SutR is a helix-turn-helix transcriptional regulator from Comamonadaceae, and the sequence used here may be one domain of it. Its site, mostly helical with some adjoining loops, was approached with a 125-residue nanobody. No assay was involved: every structure and binding outcome below was a computed prediction.

Target sequence: MNAFVEDFGVAVRQLREAHGWSQEQLAERSDLNRSYVGEVERGRVIPSIVTAHKLATALEINIVHLLSRCEQLGQSRLARRINLAAIAC

Starting nanobody: QVQLQESGGGLVQPGGSLRLSCAASGFTVSDFLMGWFRQAPGKEREFVAASRSKYGSTNYADSVKGRFTISTDNAKNTVYLQMNSLNSGDTAVYYCAAFDIDSSEPGGRYGYDYWGQGTQVTVSS

The two are predicted to dock like this:
Amino acid sequence: MNAFVEDFGVAVRQLREAHGWSQEQLAERSDLNRSYVGEVERGRVIPSIVTAHKLATALEINIVHLLSRCEQLGQSRLARRINLAAIAC
Amino acid sequence: QVQLQESGGGLVQPGGSLRLSCAASGFTVSDFLMGWFRQAPGKEREFVAASRSKYGSTNYADSVKGRFTISTDNAKNTVYLQMNSLNSGDTAVYYCAAFDIDSSEPGGRYGYDYWGQGTQVTVSS
């Protein structure tokens, strides 16, 4: 299980949905297989750096900004875990 | 302060046309992903159209493709939705939305950070 891979998948999905694109449309724009895009979004595969760049280009965002969104998602997820642990005490 | 103000809604006959406007302040529309959404009574808000004018790209929901056109006037910092061949299925409150896609911040509802108040479009016989 890799939380960063899951966060990347969420970032990709959120950006795709903001454009109003289907997974098929994103796959066509990024020259990737539709099923593979679905697996990336669900965090079931680990994309290469080249694949991540193809997705950023297709989503019309700089790769640095895409990865920054992944980092922010991870920070938010960690903050929720810390808060839940504090409550459970 | 980011603000979005829609206008141009109203009552129209089937087959008619309307042009919605979304005046933006606090940001430059060409720097954001700009979108139009609509919500009919009792339904979830649905995507209508989006434009990333910086890249020259547009996208439309299948239900409006060929009938609606999203455009921008950068001098007026305004986004438009030209709606032609309207039918009763287009009756809804229409919302303008803006997304700072280059930001590292997670997006808001449907991915968009900022929303207008909405403008009513009613298509009646």

Residues were numbered sequentially along each chain, without an antibody numbering scheme. In the starting model, the nanobody's CDR1 and framework lay against the target's Ala18 to Gly20, CDR2 reached His19 to Trp21 and Glu60, and CDR3 spanned Leu15, Ala18, His19, His65, Ser68, Arg69 and Gln72. A script made each set of replacements on the reference, meaning the best design up to that point. Replaced residues always belonged to the binder, and their contact partners to the target.

The first design changed Ser57 to Asn in CDR2 and Pro106 to His in CDR3. Ser57 had hydrogen-bonded to Glu60, while Pro106 had only grazed Arg69 and Gln72. Predicted binding was severely impaired, and the model could not place the nanobody reliably. A longer side chain may have misaligned the Glu60 bond, or the loop may have needed proline's rigidity.

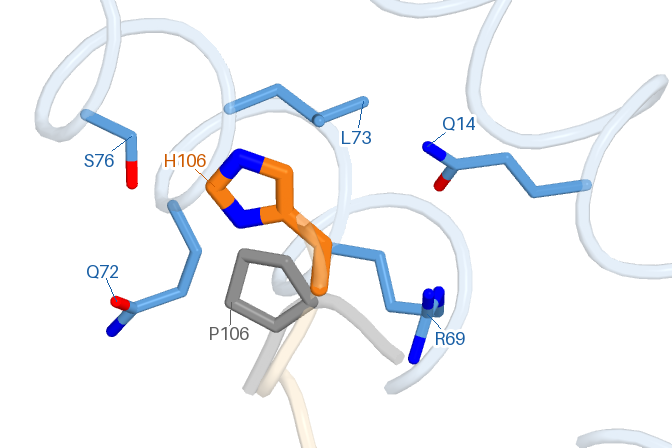
Pro106 to His near target Arg69, Gln72 and Leu73, with the old side chain gray, the new one orange and target residues blue. These views use one predicted model apiece and draw its polar contacts as dashes; some don't hold up in repeat predictions, and the text doesn't count them.

The next design combined Leu33 to Ala in CDR1 with Tyr55 to Trp in CDR2. Leu33 had rested on Ala18 and His19, and Tyr55 on Glu60. This yielded a binder expected to grip far less firmly than the reference, with no dependable pose. Alanine probably left a gap, and the larger indole may have fitted poorly beside Glu60.

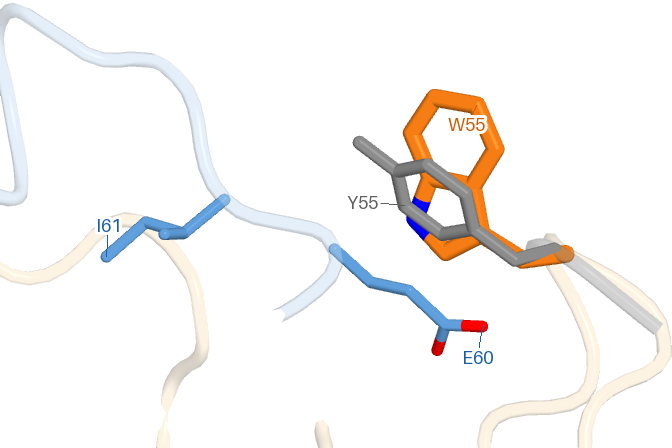
Tyr55 to Trp, overlaid on the earlier pose, beside target Glu60 and Ile61.

In CDR3, Phe99 to Arg, Ser104 to Leu and Tyr112 to His came together. Phe99 had contacted Leu15, Ala18 and Arg69, Ser104 had met Ser68 and Gln72, and Tyr112 had lain on Ala18, hydrogen-bonding to its backbone. The variant was predicted to bind much less tightly than the reference, and its placement was uncertain. Plausible causes included a positive charge beside Leu15 and Arg69, and histidine's shorter reach toward Ala18.

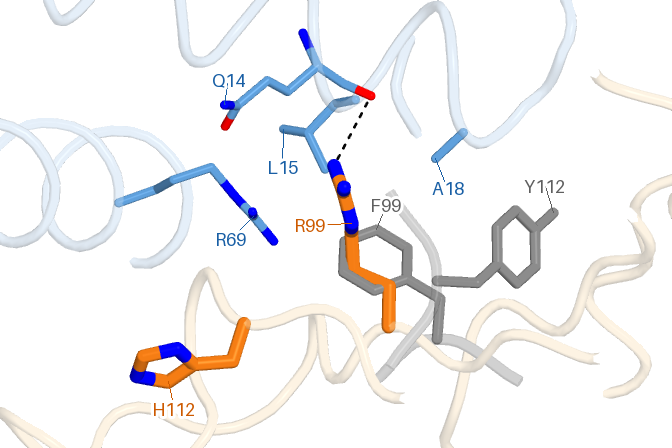
Phe99 to Arg and Tyr112 to His near target Leu15, Ala18 and Arg69.

Another design paired Asn59 to Val in CDR2 with Tyr110 to Val in CDR3. Asn59 had hydrogen-bonded to the backbone of His19 and Gly20 and leaned on Trp21, whereas Tyr110 had only brushed Ala18. Modelled binding was badly impaired, and no trustworthy complex emerged. Valine's side chain cannot form hydrogen bonds, which made position 59 the likelier cause.

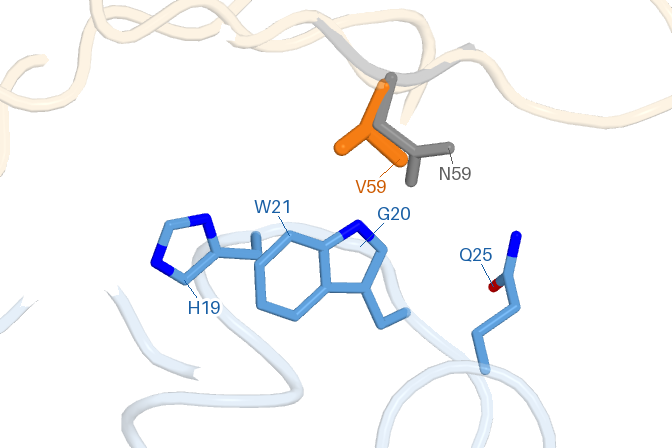
Asn59 to Val, overlaid on the earlier pose, by target His19, Gly20 and Trp21.

Arg52 to Asn in CDR2 was combined with Phe99 to Leu and Ile101 to Trp. Arg52 had lain along Glu60 and bonded to its backbone, Phe99 had touched Leu15, Ala18 and Arg69, and Ile101 had sat against Leu15 and His19. The resulting binder was predicted to grip more firmly and became the reference. Asn52 hydrogen-bonded to Glu60, Leu99 stayed on Leu15, and Trp101 bridged Leu15 and Ile61.

Elsewhere in the binder, Ala50 met His19, Pro106 met Arg69, and Asp100 took over from Ser103 in bonding to Arg69 through its backbone. Asp102 lost its hydrogen bond to His65, and Ser104 left Ser68. A compact partner for Glu60 and nonpolar cover for Ile61 may both have helped, but no replacement could be credited alone.

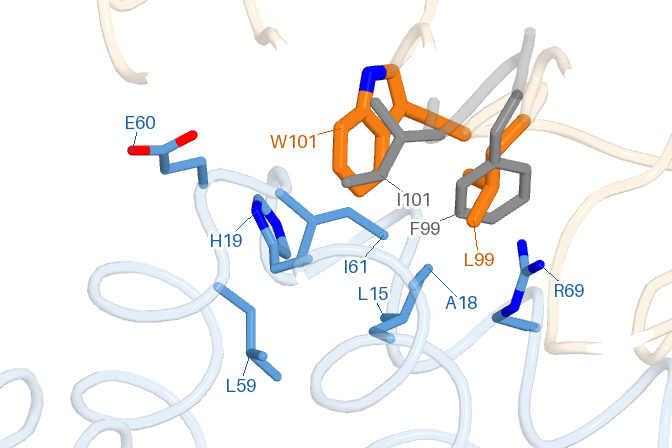
Ile101 to Trp and Phe99 to Leu among target Leu15, His19, Ile61 and Arg69.

Leu33 to Gln was then tried with Ser103 to Asn in CDR3. Leu33 had covered Ala18 and His19, and Ser103 had been marginal to Arg69 and Gln72. The variant was expected to bind far less tightly than the reference and could not be positioned with confidence. A polar amide was probably a poor substitute for leucine's close nonpolar fit.

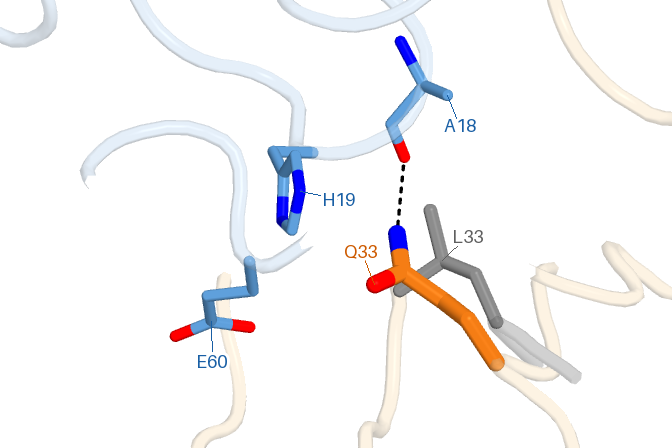
Leu33 to Gln beside target Ala18 and His19.

The following design changed Trp101 to Leu and Tyr110 to Leu. Trp101 had spanned Leu15 and Ile61, while Tyr110 had skimmed Ala18. Predicted binding improved, and both replacements were carried into a new reference. Leu101 lay against Glu60, and Leu110 remained peripheral. The binder's Asn52 settled onto Glu60 and its Asp102 gained a backbone hydrogen bond to His65, although Leu99 eased off Leu15 and Pro106 off Arg69. A smaller residue at 101 may have let the loops seat better.

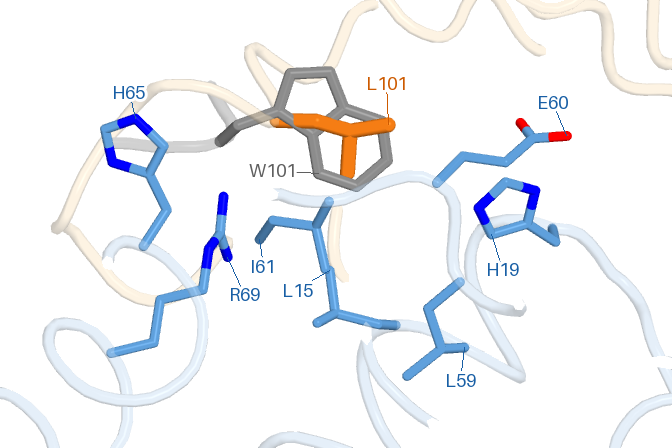
Trp101 to Leu near target Leu15, Glu60, Ile61 and His65.

Leu33 to Phe came with Pro106 to Ser. Leu33 had still rested on Ala18 and His19, and Pro106 by then lay against Gln72 and Leu73. This gave a binder with a much weaker computed grip than the reference and no reliable pose. Phenylalanine may have been too bulky for its space, while serine gave up proline's stiffness and nonpolar surface.

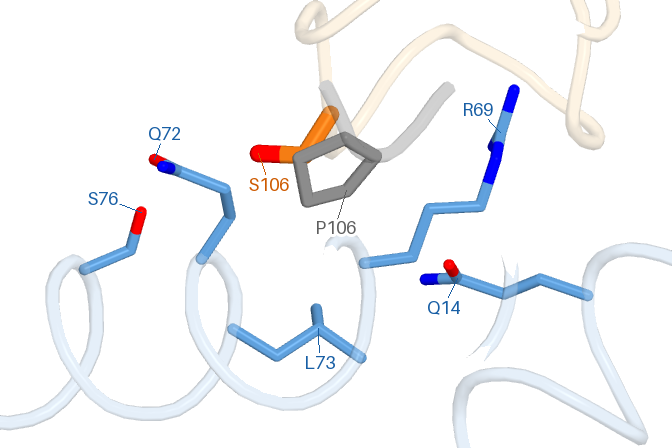
Pro106 to Ser, overlaid on the earlier pose, near target Gln72 and Leu73.

Leu33 to Thr was paired with Glu105 to Gln in CDR3. Leu33 had contacted Ala18 and His19, and Glu105 had bonded to Arg69 through its backbone. The variant was predicted to bind much less tightly than the reference, again without a credible placement. Glutamine could in principle keep a backbone bond, so suspicion fell on position 33, where smaller, larger and polar residues had all appeared in weaker designs, though never alone.

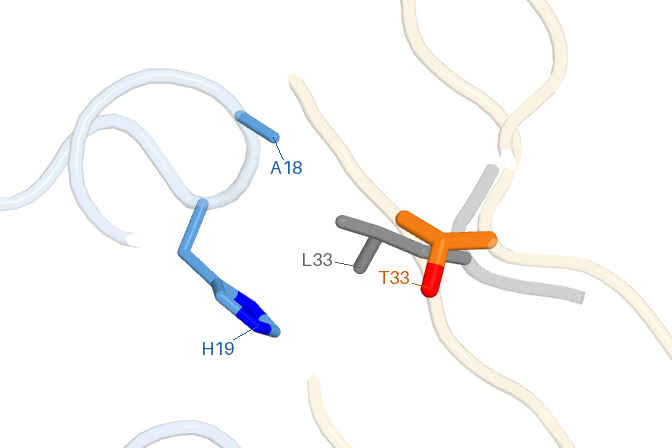
Leu33 to Thr next to target Ala18 and His19.

The next replacements were Ser104 to Gly and Gly111 to Thr, both in CDR3. Ser104 had only fringed Ser68, Arg69 and Gln72, and Gly111 had made no lasting contact. Modelled binding improved, and this design became the reference. The backbone of Gly104 hydrogen-bonded to Ser68 and to the backbone of Arg69, while Thr111 lay on Gln14 and bonded to its backbone. The binder's Leu101 reached Ile61, and its Ala50 drew back from His19. Glycine probably let the loop approach the helix closely while threonine added an anchor, but their shares were not separated.

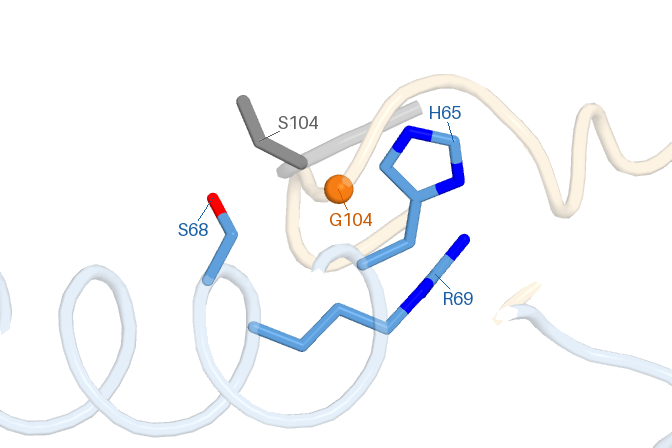
Ser104 to Gly by target His65, Ser68 and Arg69.

Leu110 to Ile was combined with Tyr112 to Thr. Leu110 had scarcely met Ala18, whereas Tyr112 had covered it and bonded to its backbone. The binder was expected to grip far less firmly than the reference, and its pose shifted. Ile110 lay on Ser68 and Gln72, with a backbone bond to the latter, and Thr112 just grazed Gln72. The binder's Asp113 gained a salt bridge to Arg69, Ala50 met His19 and Leu99 met Leu15. However, Asn52 loosened from Glu60, Asn59 left Trp21, and Asp100 lost its bond to Arg69. Removing the tyrosine anchor probably permitted the shift.

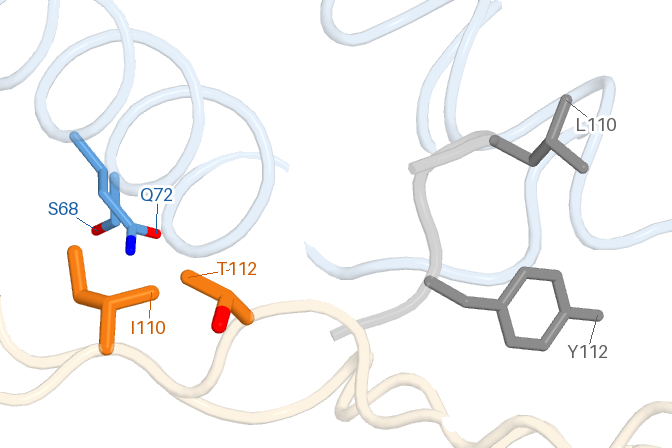
Leu110 to Ile and Tyr112 to Thr, with the old binder overlaid on the new pose, near target Ser68 and Gln72.

Another design carried Asn59 to Pro and Tyr112 to Leu. Asn59 had held the backbone of His19 and Gly20 and touched Trp21, and Tyr112 had held that of Ala18. The variant was computed to bind far less tightly than the reference, with no dependable complex. Neither new side chain could hydrogen-bond, which likely cost the binder its hold on this stretch of backbone.

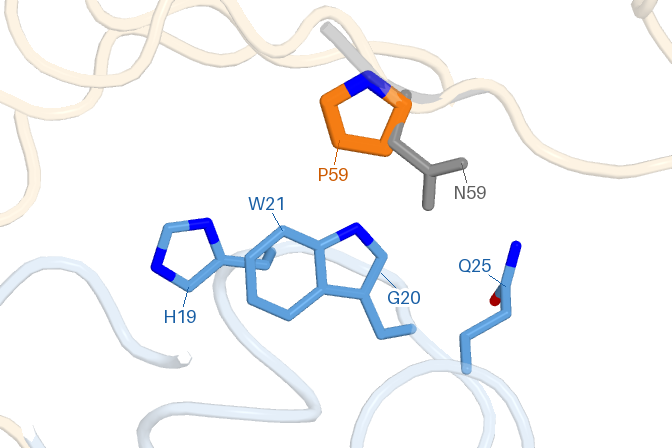
Asn59 to Pro, overlaid on the earlier pose, by target His19, Gly20 and Trp21.

In CDR2, Asn52 to Asp came with Tyr55 to Lys. Both old residues had lain against Glu60, and Asn52 had also hydrogen-bonded to it. Predicted binding was heavily impaired, and the pose was unresolved. Aspartate probably repelled the glutamate, and lysine, despite its complementary charge, lacked tyrosine's flat surface.

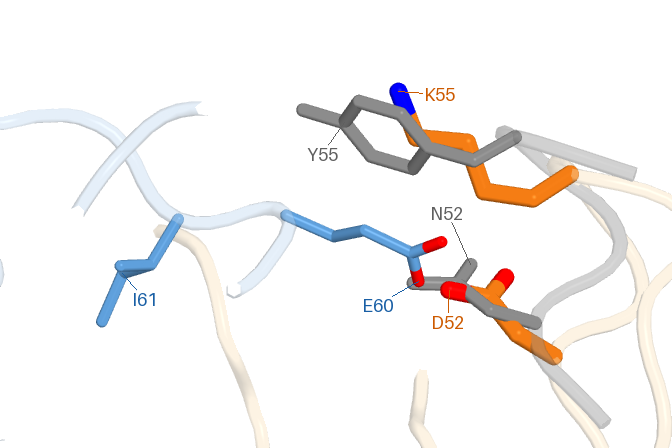
Asn52 to Asp and Tyr55 to Lys near target Glu60 and Ile61.

Ala50 to Asn in CDR2 was tried with Glu105 to His. Ala50 had lightly touched Ala18 and His19, and Glu105 had made a backbone bond to Arg69. This yielded a binder predicted to grip much less firmly than the reference. Yet Asn50 bonded to the backbone of His19, His105 kept the Arg69 bond, and the only loss was the contact of the binder's Leu101 with Ile61. The contacts did not explain so large a drop.

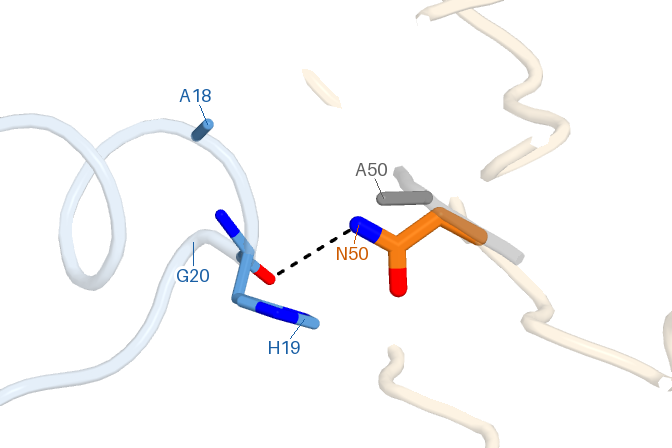
Ala50 to Asn beside target Ala18, His19 and Gly20.

Ser57 to Asn, Asn59 to Arg and Leu99 to Asp were made together. Ser57 had bonded to Glu60, Asn59 had engaged His19 to Trp21, and Leu99 had sat loosely near Leu15, Ala18 and Arg69. The variant was expected to bind much less tightly than the reference and could not be placed reliably. Longer side chains may have spoiled the short-range CDR2 hydrogen bonds, and aspartate, like arginine earlier, put a charge near nonpolar Leu15.

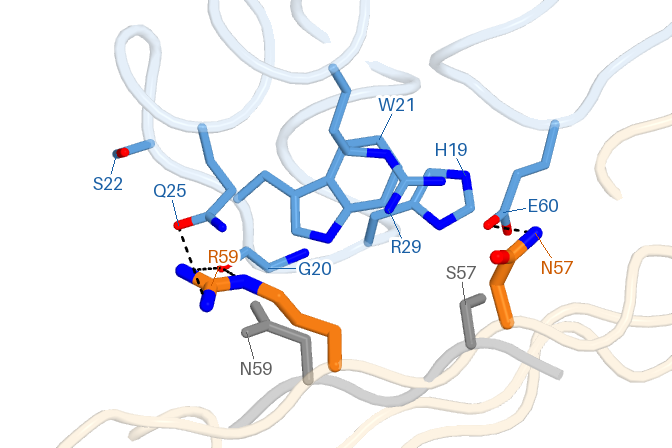
Asn59 to Arg and Ser57 to Asn near target His19, Gly20, Trp21 and Glu60.

Gly104 to Asp was paired with Glu105 to Ile. Through their backbones, Gly104 had bonded to Ser68 and Arg69, and Glu105 to Arg69. Modelled binding was essentially unchanged, and the reference was kept. Asp104 hydrogen-bonded to His65 and leaned on Ser68, while Ile105 only brushed Arg69. The new contacts may have offset the lost bonds, suggesting that neither glycine nor glutamate was indispensable.

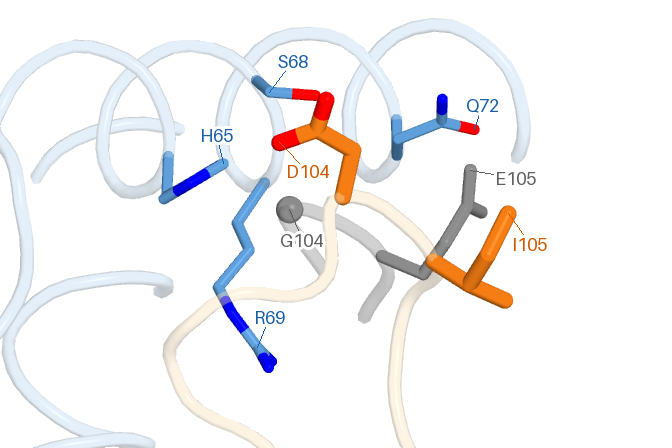
Gly104 to Asp and Glu105 to Ile near target His65, Ser68 and Arg69.

Ser103 to Asn was combined with Gly104 to Thr. Ser103 had been at the edge of Arg69, and Gly104 had made its backbone bonds to Ser68 and Arg69. The binder was predicted to grip less firmly than the reference. Asn103 made a backbone bond to Arg69, and Thr104 lay on His65 and Ser68 with a backbone bond to Gln72. The binder's Glu105 switched its bond from Arg69 to Gln72, Asp102 bonded to His65 by side chain instead of backbone, Ala50 met His19, and Leu101 left Ile61. Branched threonine may have pushed the loop into a less favorable register.

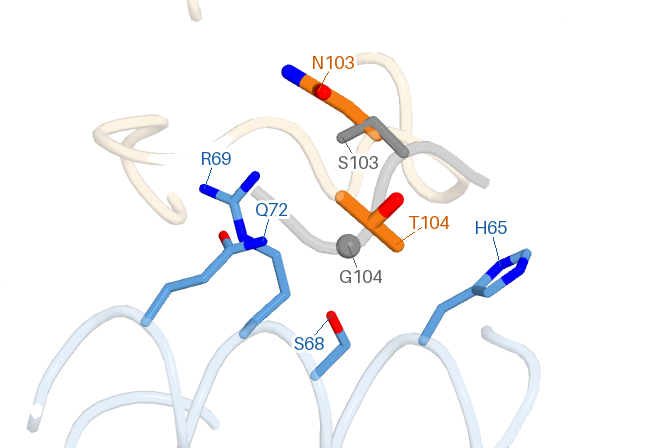
Gly104 to Thr and Ser103 to Asn along target His65, Ser68, Arg69 and Gln72.

The best design overall was the one that introduced Gly104 and Thr111, and it also carried Asn52, Leu99, Leu101 and Leu110. It was predicted to bind far better than the starting nanobody, with a confidently modelled interface.

Final nanobody: QVQLQESGGGLVQPGGSLRLSCAASGFTVSDFLMGWFRQAPGKEREFVAASNSKYGSTNYADSVKGRFTISTDNAKNTVYLQMNSLNSGDTAVYYCAALDLDSGEPGGRLTYDYWGQGTQVTVSS

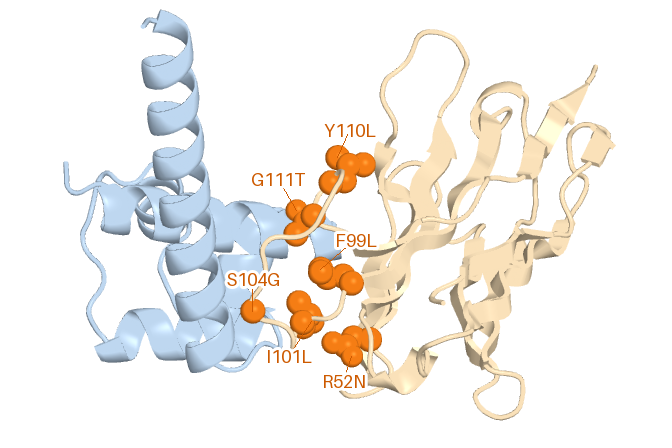
The whole final complex, with the target pale blue, the binder pale orange and side chains that differ from the start as orange spheres.

Because replacements always came in groups, preferences at single positions remained inferences. Around the target's Gln14 to Trp21, the predictions favored nonpolar cover from the binder's Leu33 and framework Phe47, together with side chains able to hydrogen-bond to exposed backbone: Asn59, Thr111 and Tyr112. At the target's Glu60 they favored small neutral donors, Asn52 and Ser57, alongside the ring of Tyr55, with a medium-sized Leu101 against neighboring Ile61. Along the target's His65 to Leu73, they favored a close-lying CDR3 that bonded through its backbone at positions 100, 102, 104 and 105, with glycine or possibly aspartate at 104 and Pro106 against Gln72 and Leu73.

The predictions disfavored designs that replaced the binder's Leu33, Tyr55, Ser57, Asn59, Pro106 or Tyr112, put an acid at 52 or either charge at 99, or placed a branched side chain at 104. New hydrogen bonds and salt bridges were not enough when established contacts were lost to make them.